# Side-chain swaps in a minibinder for the ssRNA-specific RNase YbeY

Target, YbeY from Rhodanobacteraceae: MTEERLVFGVTVDQLDELNTLLRTITAHGDVITVGCDEPLHPQTVSTLGEVVFNAALAVREVFDRIEAQKL

Starting binder: SSAFLFMEDDDGNTRFLITRDDPDTVIVYVQLSDGDIKVVVIDTEEEGEYDIYNSDGELVVIIRFIKDEDGDRMIVISMIDN

This is the structural model for those sequences.
Amino acid sequence: MTEERLVFGVTVDQLDELNTLLRTITAHGDVITVGCDEPLHPQTVSTLGEVVFNAALAVREVFDRIEAQKL
Amino acid sequence: SSAFLFMEDDDGNTRFLITRDDPDTVIVYVQLSDGDIKVVVIDTEEEGEYDIYNSDGELVVIIRFIKDEDGDRMIVISMIDN
């Protein structure tokens, strides 16, 4: 018997949120990479790292929400 | 630089890669159990249904793009068990 089985759903907003978070991580990582030619102040490094860390946590939260939406 | 989401069906036999590079589109790459790769280009301006057939001509995947009354735009993927 032919049956349709739902596998998952994802919203466009969730995809856009992931894209924004990934761009944030990339931009801050790029600043750190360029800064290797001229040392950044310790507080600047700390701030950049905090943004990357928080963005990575937000990515995990988006994945968790998508997983909870599975039918 | 593109956001993407990788998903598998319960058995791991069909795999989905969902990408969004363009505000007007979502692209879904579907790898079927026989290894064939199908590409679905979803126009996010209009609701729709995208039917995927295997090499035997059987419908195996349905991808729907829907908007609910709250305005949430969603891609919904279903497998067809024959």

Every structure and outcome here is a computed prediction, with no binding experiment behind it.

## Mutant 1

How do A3V, M7Y and I80K change binding? They leave predicted binding about as it is. The binder's loop residue 3 still rests on target Leu18 and Asn19. Tyr7 adds target Val7 to its Phe8 contact, and Lys80 adds Thr2 to Glu4. The extra reach brings no clear gain, so the starting binder remains the parent sequence, the best so far.

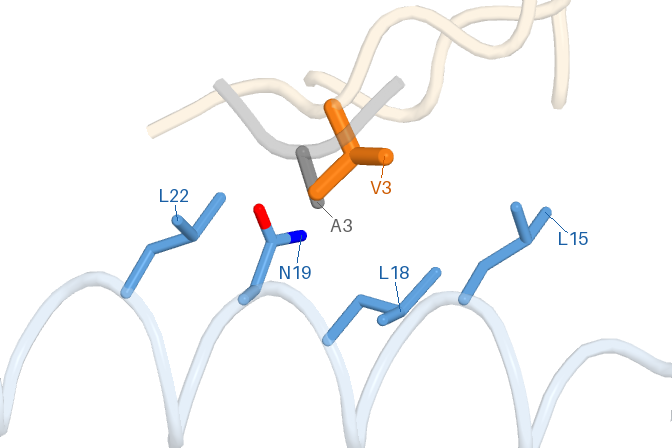
A3V beside target Leu18 and Asn19, with the old side chain gray, the new one orange and target residues blue. Only one of the repeated predictions is pictured each time, with dashes for its possible hydrogen bonds; the discussion ignores those that don't recur across predictions.

## Mutant 2

Would R20L and R73P strengthen the grip? No, modelled binding stays roughly level, and neither is kept. Binder Leu20 gives up arginine's salt bridge to target Asp16, but still covers Val12, Leu15 and Asp16 and gains a backbone hydrogen bond to Asn19. Binder Pro73 preserves the backbone bond to target Val12.

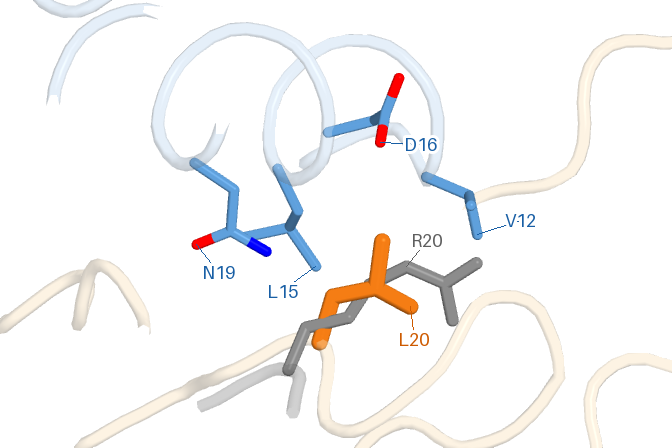
R20L near target Val12, Leu15, Asp16 and Asn19.

## Mutant 3

Would M7Y, F16Y and I77L make a stronger or weaker binder? Neither; the prediction is comparable, and the parent sequence stands. Binder Tyr7 loses steady contact, while Tyr16 and Leu77 each touch target Val7 as well as Phe8. Neighbouring strands seem able to share this hydrophobic patch.

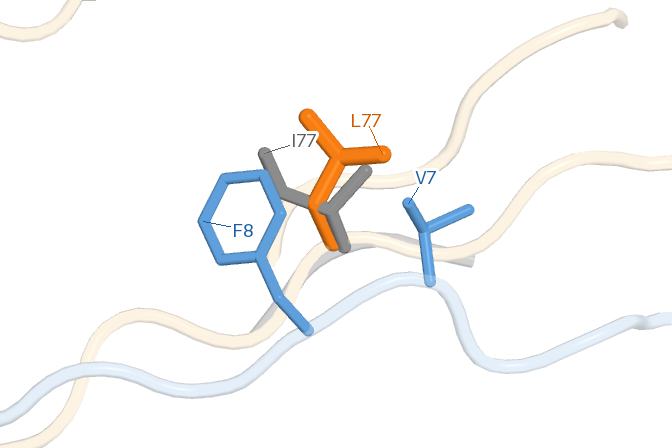
I77L beside target Val7 and Phe8.

## Mutant 4

Do M7Q, R20Q and F65M damage the interface? No, predicted binding holds, though none is adopted. Binder Gln7 and Met65 still meet target Phe8 and Val12, respectively. Gln20 lets go of Val12 and trades the Asp16 salt bridge for a hydrogen bond, again suggesting that this charge pair is dispensable.

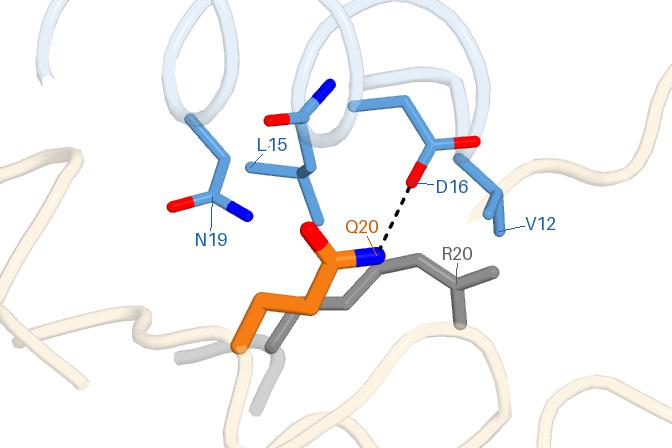
R20Q near target Leu15 and Asp16.

## Mutant 5

What do D9F, R64H and M79P do to binding? They erode it in the model and are dropped. Binder Pro79, in the strand that pairs with the target, loses its backbone bond to target Arg5 and its Val7 contact; proline has no amide hydrogen to donate. His64 forfeits the salt bridge to target Glu4, and Phe9 only grazes Arg5. Any of these may contribute.

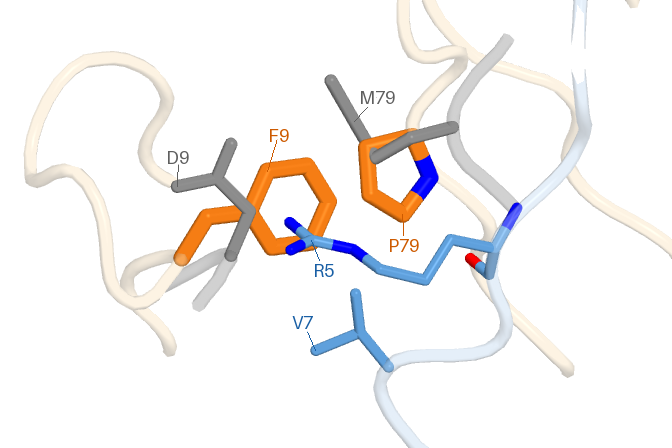
M79P and D9F near target Arg5 and Val7.

## Mutant 6

Would A3Y, I62R and D81E tighten the hold? No, computed binding hardly moves, and the parent sequence stays. Binder Arg62 gains a salt bridge to target Glu4, while Glu81 loses one to Arg5. Tyr3 leaves target Leu18 and Asn19. Gains and losses may cancel.

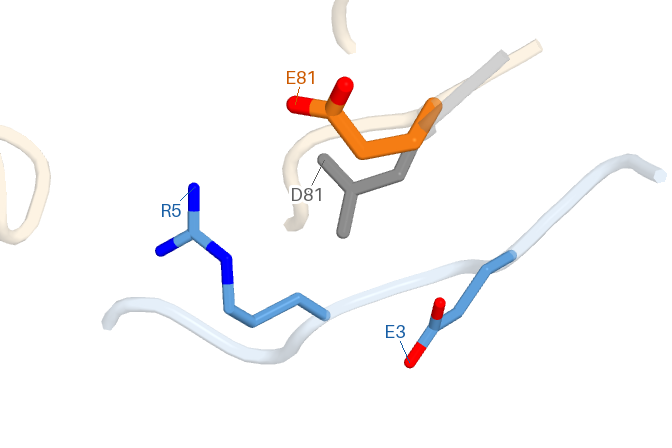
D81E beside target Glu3 and Arg5.

## Mutant 7

With L5H, F16H and F65Y, is the binder stronger or weaker? It is predicted to be comparable, so none is retained. Binder His5 abandons target Val10, Phe63 and Ile66, His16 abandons Phe8, and Tyr65 stays on Val12. Binder Phe4 now settles against target Leu18, Asn19 and Leu22, perhaps offsetting the lost hydrophobic contact.

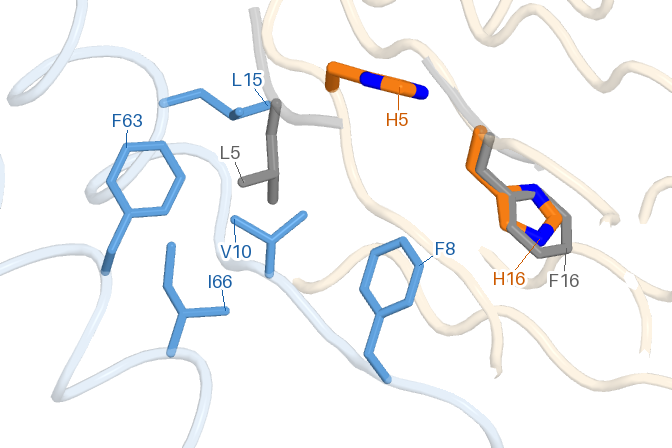
L5H and F16H near target Phe8, Val10, Phe63 and Ile66.

## Mutant 8

Do R64A, R73I and I75W harm the interface? Yes, predicted binding suffers greatly, and they are discarded. No reliable bound arrangement emerges, so new contacts cannot be read. Binder Arg64 had paired with target Glu4, and residues 73 and 75 had bonded to the backbone of Val12 and Val10. Tryptophan might crowd that strand pairing, but this is conjecture.

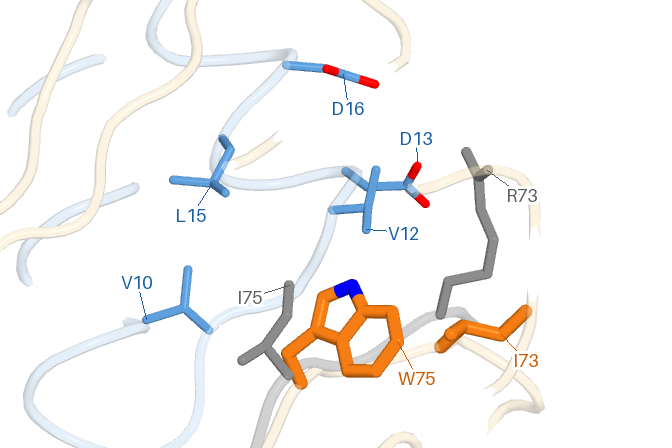
I75W and R73I near target Val10 and Val12.

## Mutant 9

How do L5V, I77V and S78M affect binding? They leave it much the same in the model and are set aside. The shorter binder Val5 reaches only target Phe63, and Val77 keeps its backbone bonds to Val7 and Phe8. Met78 exchanges serine's hydrogen bond to target Glu4 for added contact with Arg5.

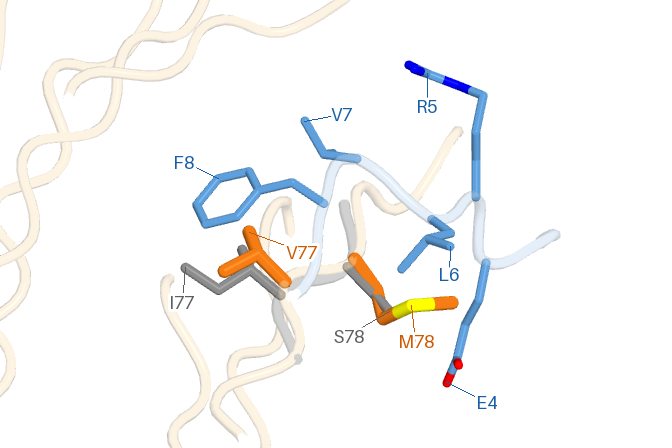
I77V and S78M along target Glu4 to Phe8.

## Mutant 10

Would F65Y and D81E improve the grip? No, the expected grip is similar, and the parent sequence stands. Binder Tyr65 only brushes target Val12. Glu81 keeps its backbone bond to target Glu3 and, this time, the Arg5 salt bridge, so either acid can apparently serve.

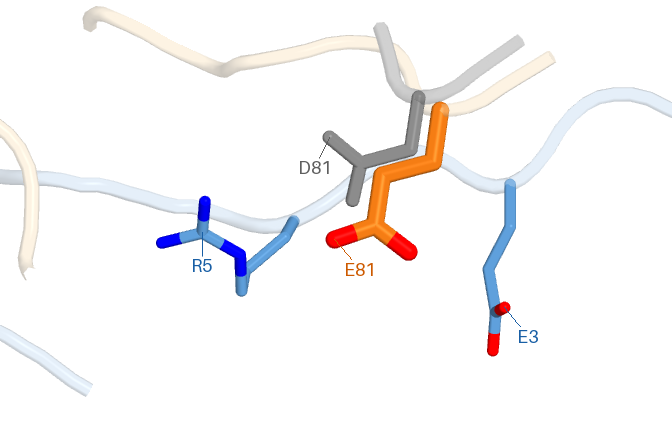
D81E with target Glu3 and Arg5.

## Mutant 11

Would you call the binder stronger or weaker after I18W, M74V and I75L? Weaker, by prediction, so they are dropped. Binder Trp18 keeps target Phe8 but loses Leu15, as binder Arg20 also does. Val74 picks up target Leu71, and Leu75 retains its Val10 contacts. Uncovering the hydrophobic Leu15 may cost something, although Arg20 lost it harmlessly in mutants 3 and 6.

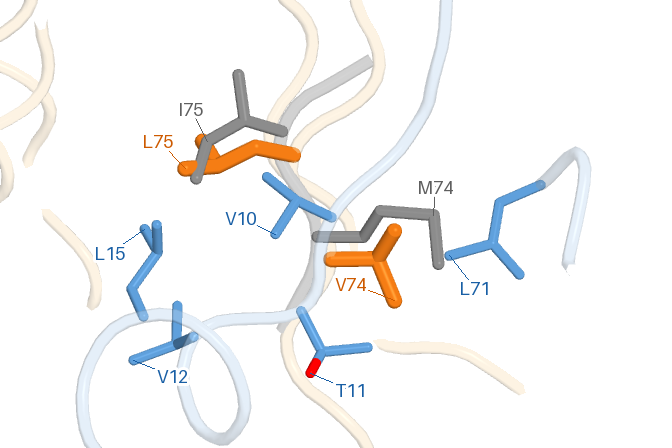
I75L and M74V near target Val10, Thr11 and Leu71.

## Mutant 12

Do S2N, G12S and R20L damage the interface? No, predicted binding benefits, and this becomes the parent sequence. Binder Asn2 rests against target Asn19, which serine only skimmed, while Ser12 makes no lasting contact. Leu20 again replaces the Asp16 salt bridge with a backbone bond to Asn19. Since R20L brought no gain in mutant 2, its companions may matter.

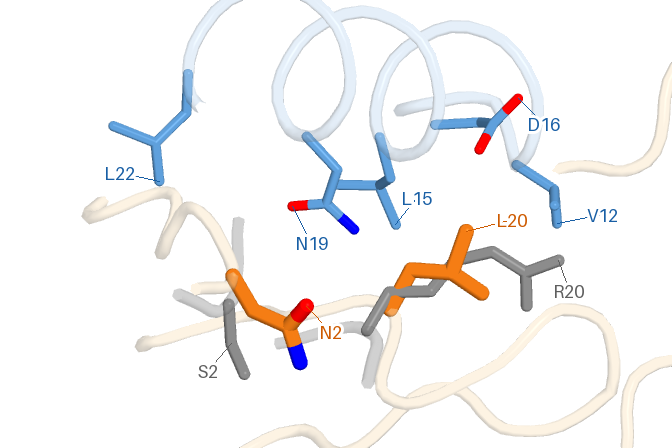
R20L and S2N near target Val12, Leu15, Asp16 and Asn19.

## Mutant 13

How do M7L and I75V change binding? They boost it in the model, and both join the parent sequence. Binder Leu7 stays on target Phe8. Val75 keeps the backbone bond to target Val10 but no longer packs against it. A small, strand-favoring side chain may ease the pairing, though the contacts do not explain the gain.

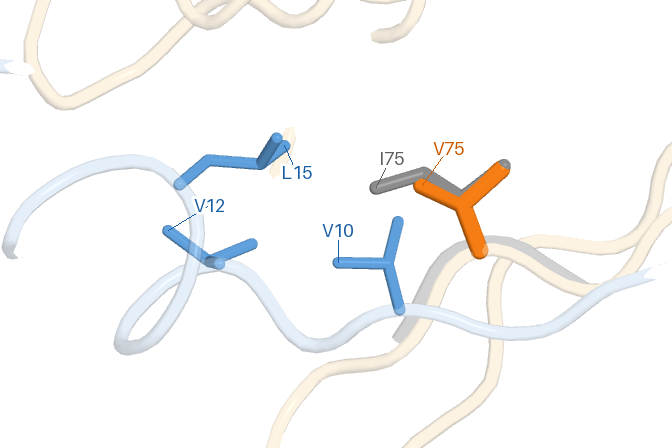
I75V near target Val10, Val12 and Leu15.

## Mutant 14

Would L7V, D72K and I77V strengthen the grip? No, predicted binding stays about where it was, and none is kept. Binder Val7 and Val77 both touch target Phe8. Lys72 removes the like-charge pairing with target Asp13, but forms no salt bridge in return.

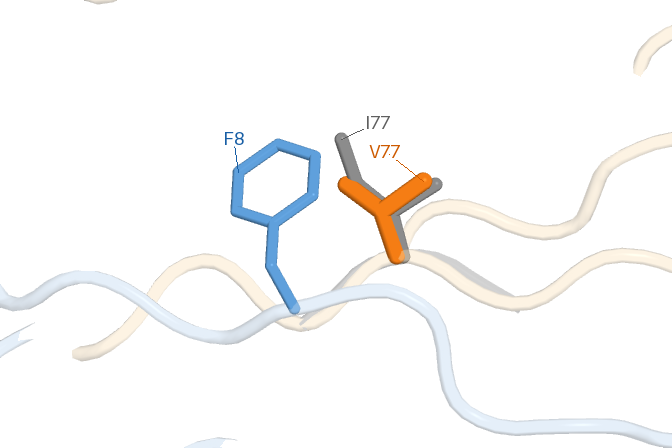
I77V beside target Phe8.

## Mutant 15

Do D9E and I18K give a stronger or weaker binder? A far weaker one in the model, so both are dropped. Binder Glu9 keeps the salt bridge to target Arg5 that Asp9 now makes, but loses Val7. Lys18 leaves target Phe8 and Leu15 for a salt bridge with Asp16, and binder Leu20 loses Val12, Leu15 and Asp16. A charge on this hydrophobic patch probably forces the binder to shift.

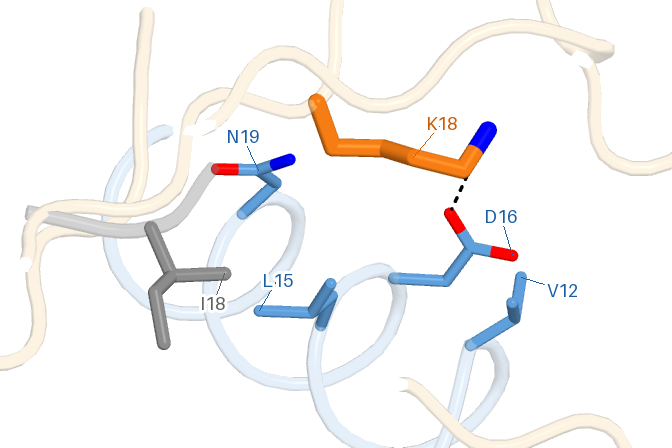
I18K near target Leu15, Asp16 and Asn19, with the old binder laid onto the new pose.

## Mutant 16

Do S33A and D72K hurt the interface? No, computed binding holds, and the parent sequence is unchanged. Binder loop residue 33 has no steady contact either way, and Lys72 scarcely reaches target Asp13. The repulsion there seems to cost little.

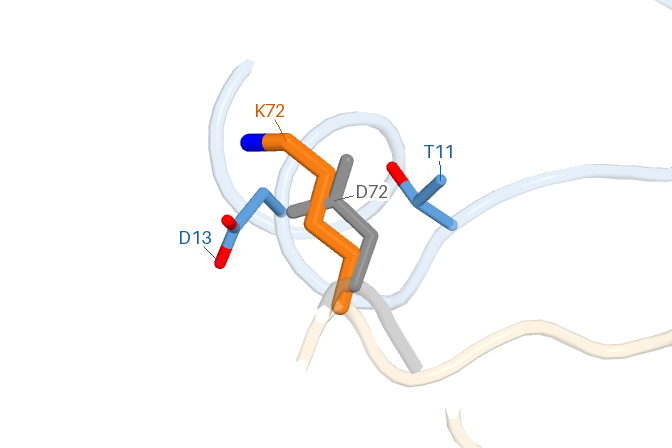
D72K near target Thr11 and Asp13.

## Mutant 17

What happens to binding with L5Y, D9W and L20I? Predicted binding erodes, and they are discarded. Binder Tyr5 loses target Phe8 and Val10 and only grazes Phe63. Trp9 loses Arg5 and Val7, and Ile20 keeps Leu15 alone, perhaps because it branches closer to the backbone than leucine. With three sites losing contact, blame cannot be assigned.

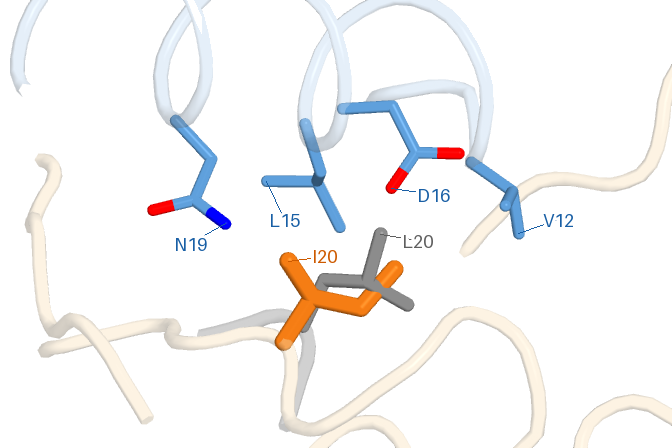
L20I near target Val12, Leu15, Asp16 and Asn19.

## Mutant 18

Would D9G and D72F firm up the grip? No, the modelled grip weakens sharply, and neither is kept. Binder Gly9 surrenders the salt bridge to target Arg5 and the Val7 contact, and its flexibility may loosen the first strand. Phe72 ends the repulsion with target Asp13 but only skims Thr11, probably leaving a hydrophobic ring exposed.

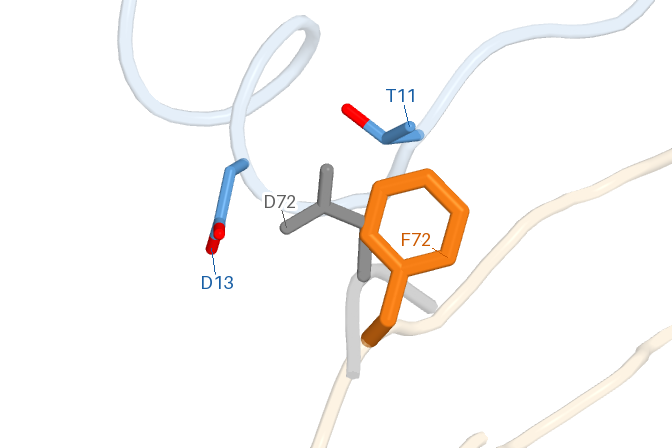
D72F near target Thr11 and Asp13.

## Mutant 19

Would D10K, D68N and R73P yield a stronger or weaker binder? Stronger, by prediction, and all are carried forward. Binder Lys10 makes no steady contact, Asn68 brushes target Thr11, and Pro73 keeps both packing and backbone bond with Val12. The contacts do not explain the gain. Reduced negative charge facing an acidic target might help, as might proline's rigidity, although R73P brought no gain in mutant 2.

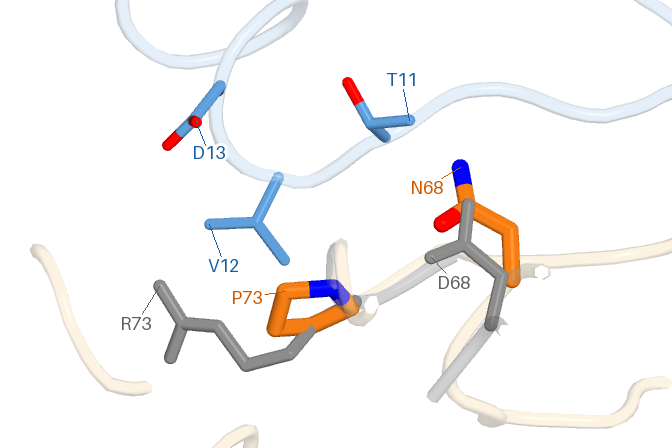
R73P and D68N near target Thr11, Val12 and Asp13.

## What this target wants

Mutant 19 is the best overall, combining S2N, M7L, D10K, G12S, R20L, D68N, R73P and I75V. It is predicted to bind far better than the start, with a confidently modelled interface.

Final binder: SNAFLFLEDKDSNTRFLITLDDPDTVIVYVQLSDGDIKVVVIDTEEEGEYDIYNSDGELVVIIRFIKNEDGDPMVVISMIDN

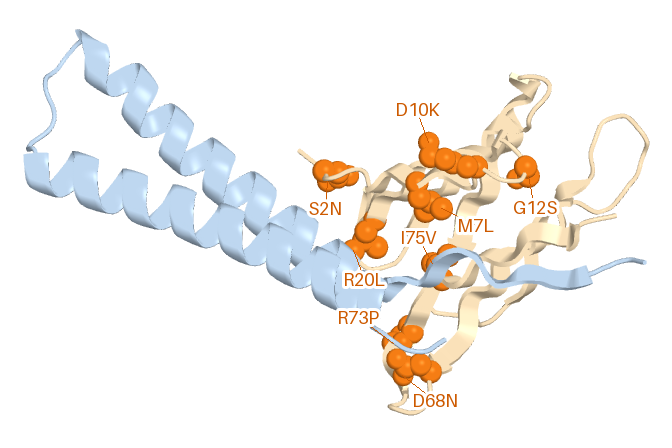
The final complex, with the target pale blue, the binder pale orange and side chains that differ from the start as orange spheres.

The predictions favor an unbroken backbone pairing between binder residues 73 to 81 and target Glu3 to Val12. Proline fits at 73 but breaks a bond at 79. Valine suits 75, where leucine and tryptophan appeared only in poorer mutants.

They also favor moderately sized hydrophobic side chains: binder Leu5, Leu7, Ile18 and Ile77 around target Phe8, and Ile18, Leu20, Val26 and Phe65 over Val12 and Leu15. Positions 7, 65 and 77 tolerate variety, whereas charge or bulk at 18 looks risky. Binder Asn2 adds polar contact with target Asn19 and Arg23.

Among charges, the predictions favor keeping binder Asp9 and an acid at 81 near target Arg5, and binder Arg64 near target Glu4. Every mutant replacing Asp9 or Arg64 fared worse, though always alongside other swaps. A salt bridge to target Asp16 appears unnecessary, and is best avoided if it costs the hydrophobic cover on Leu15.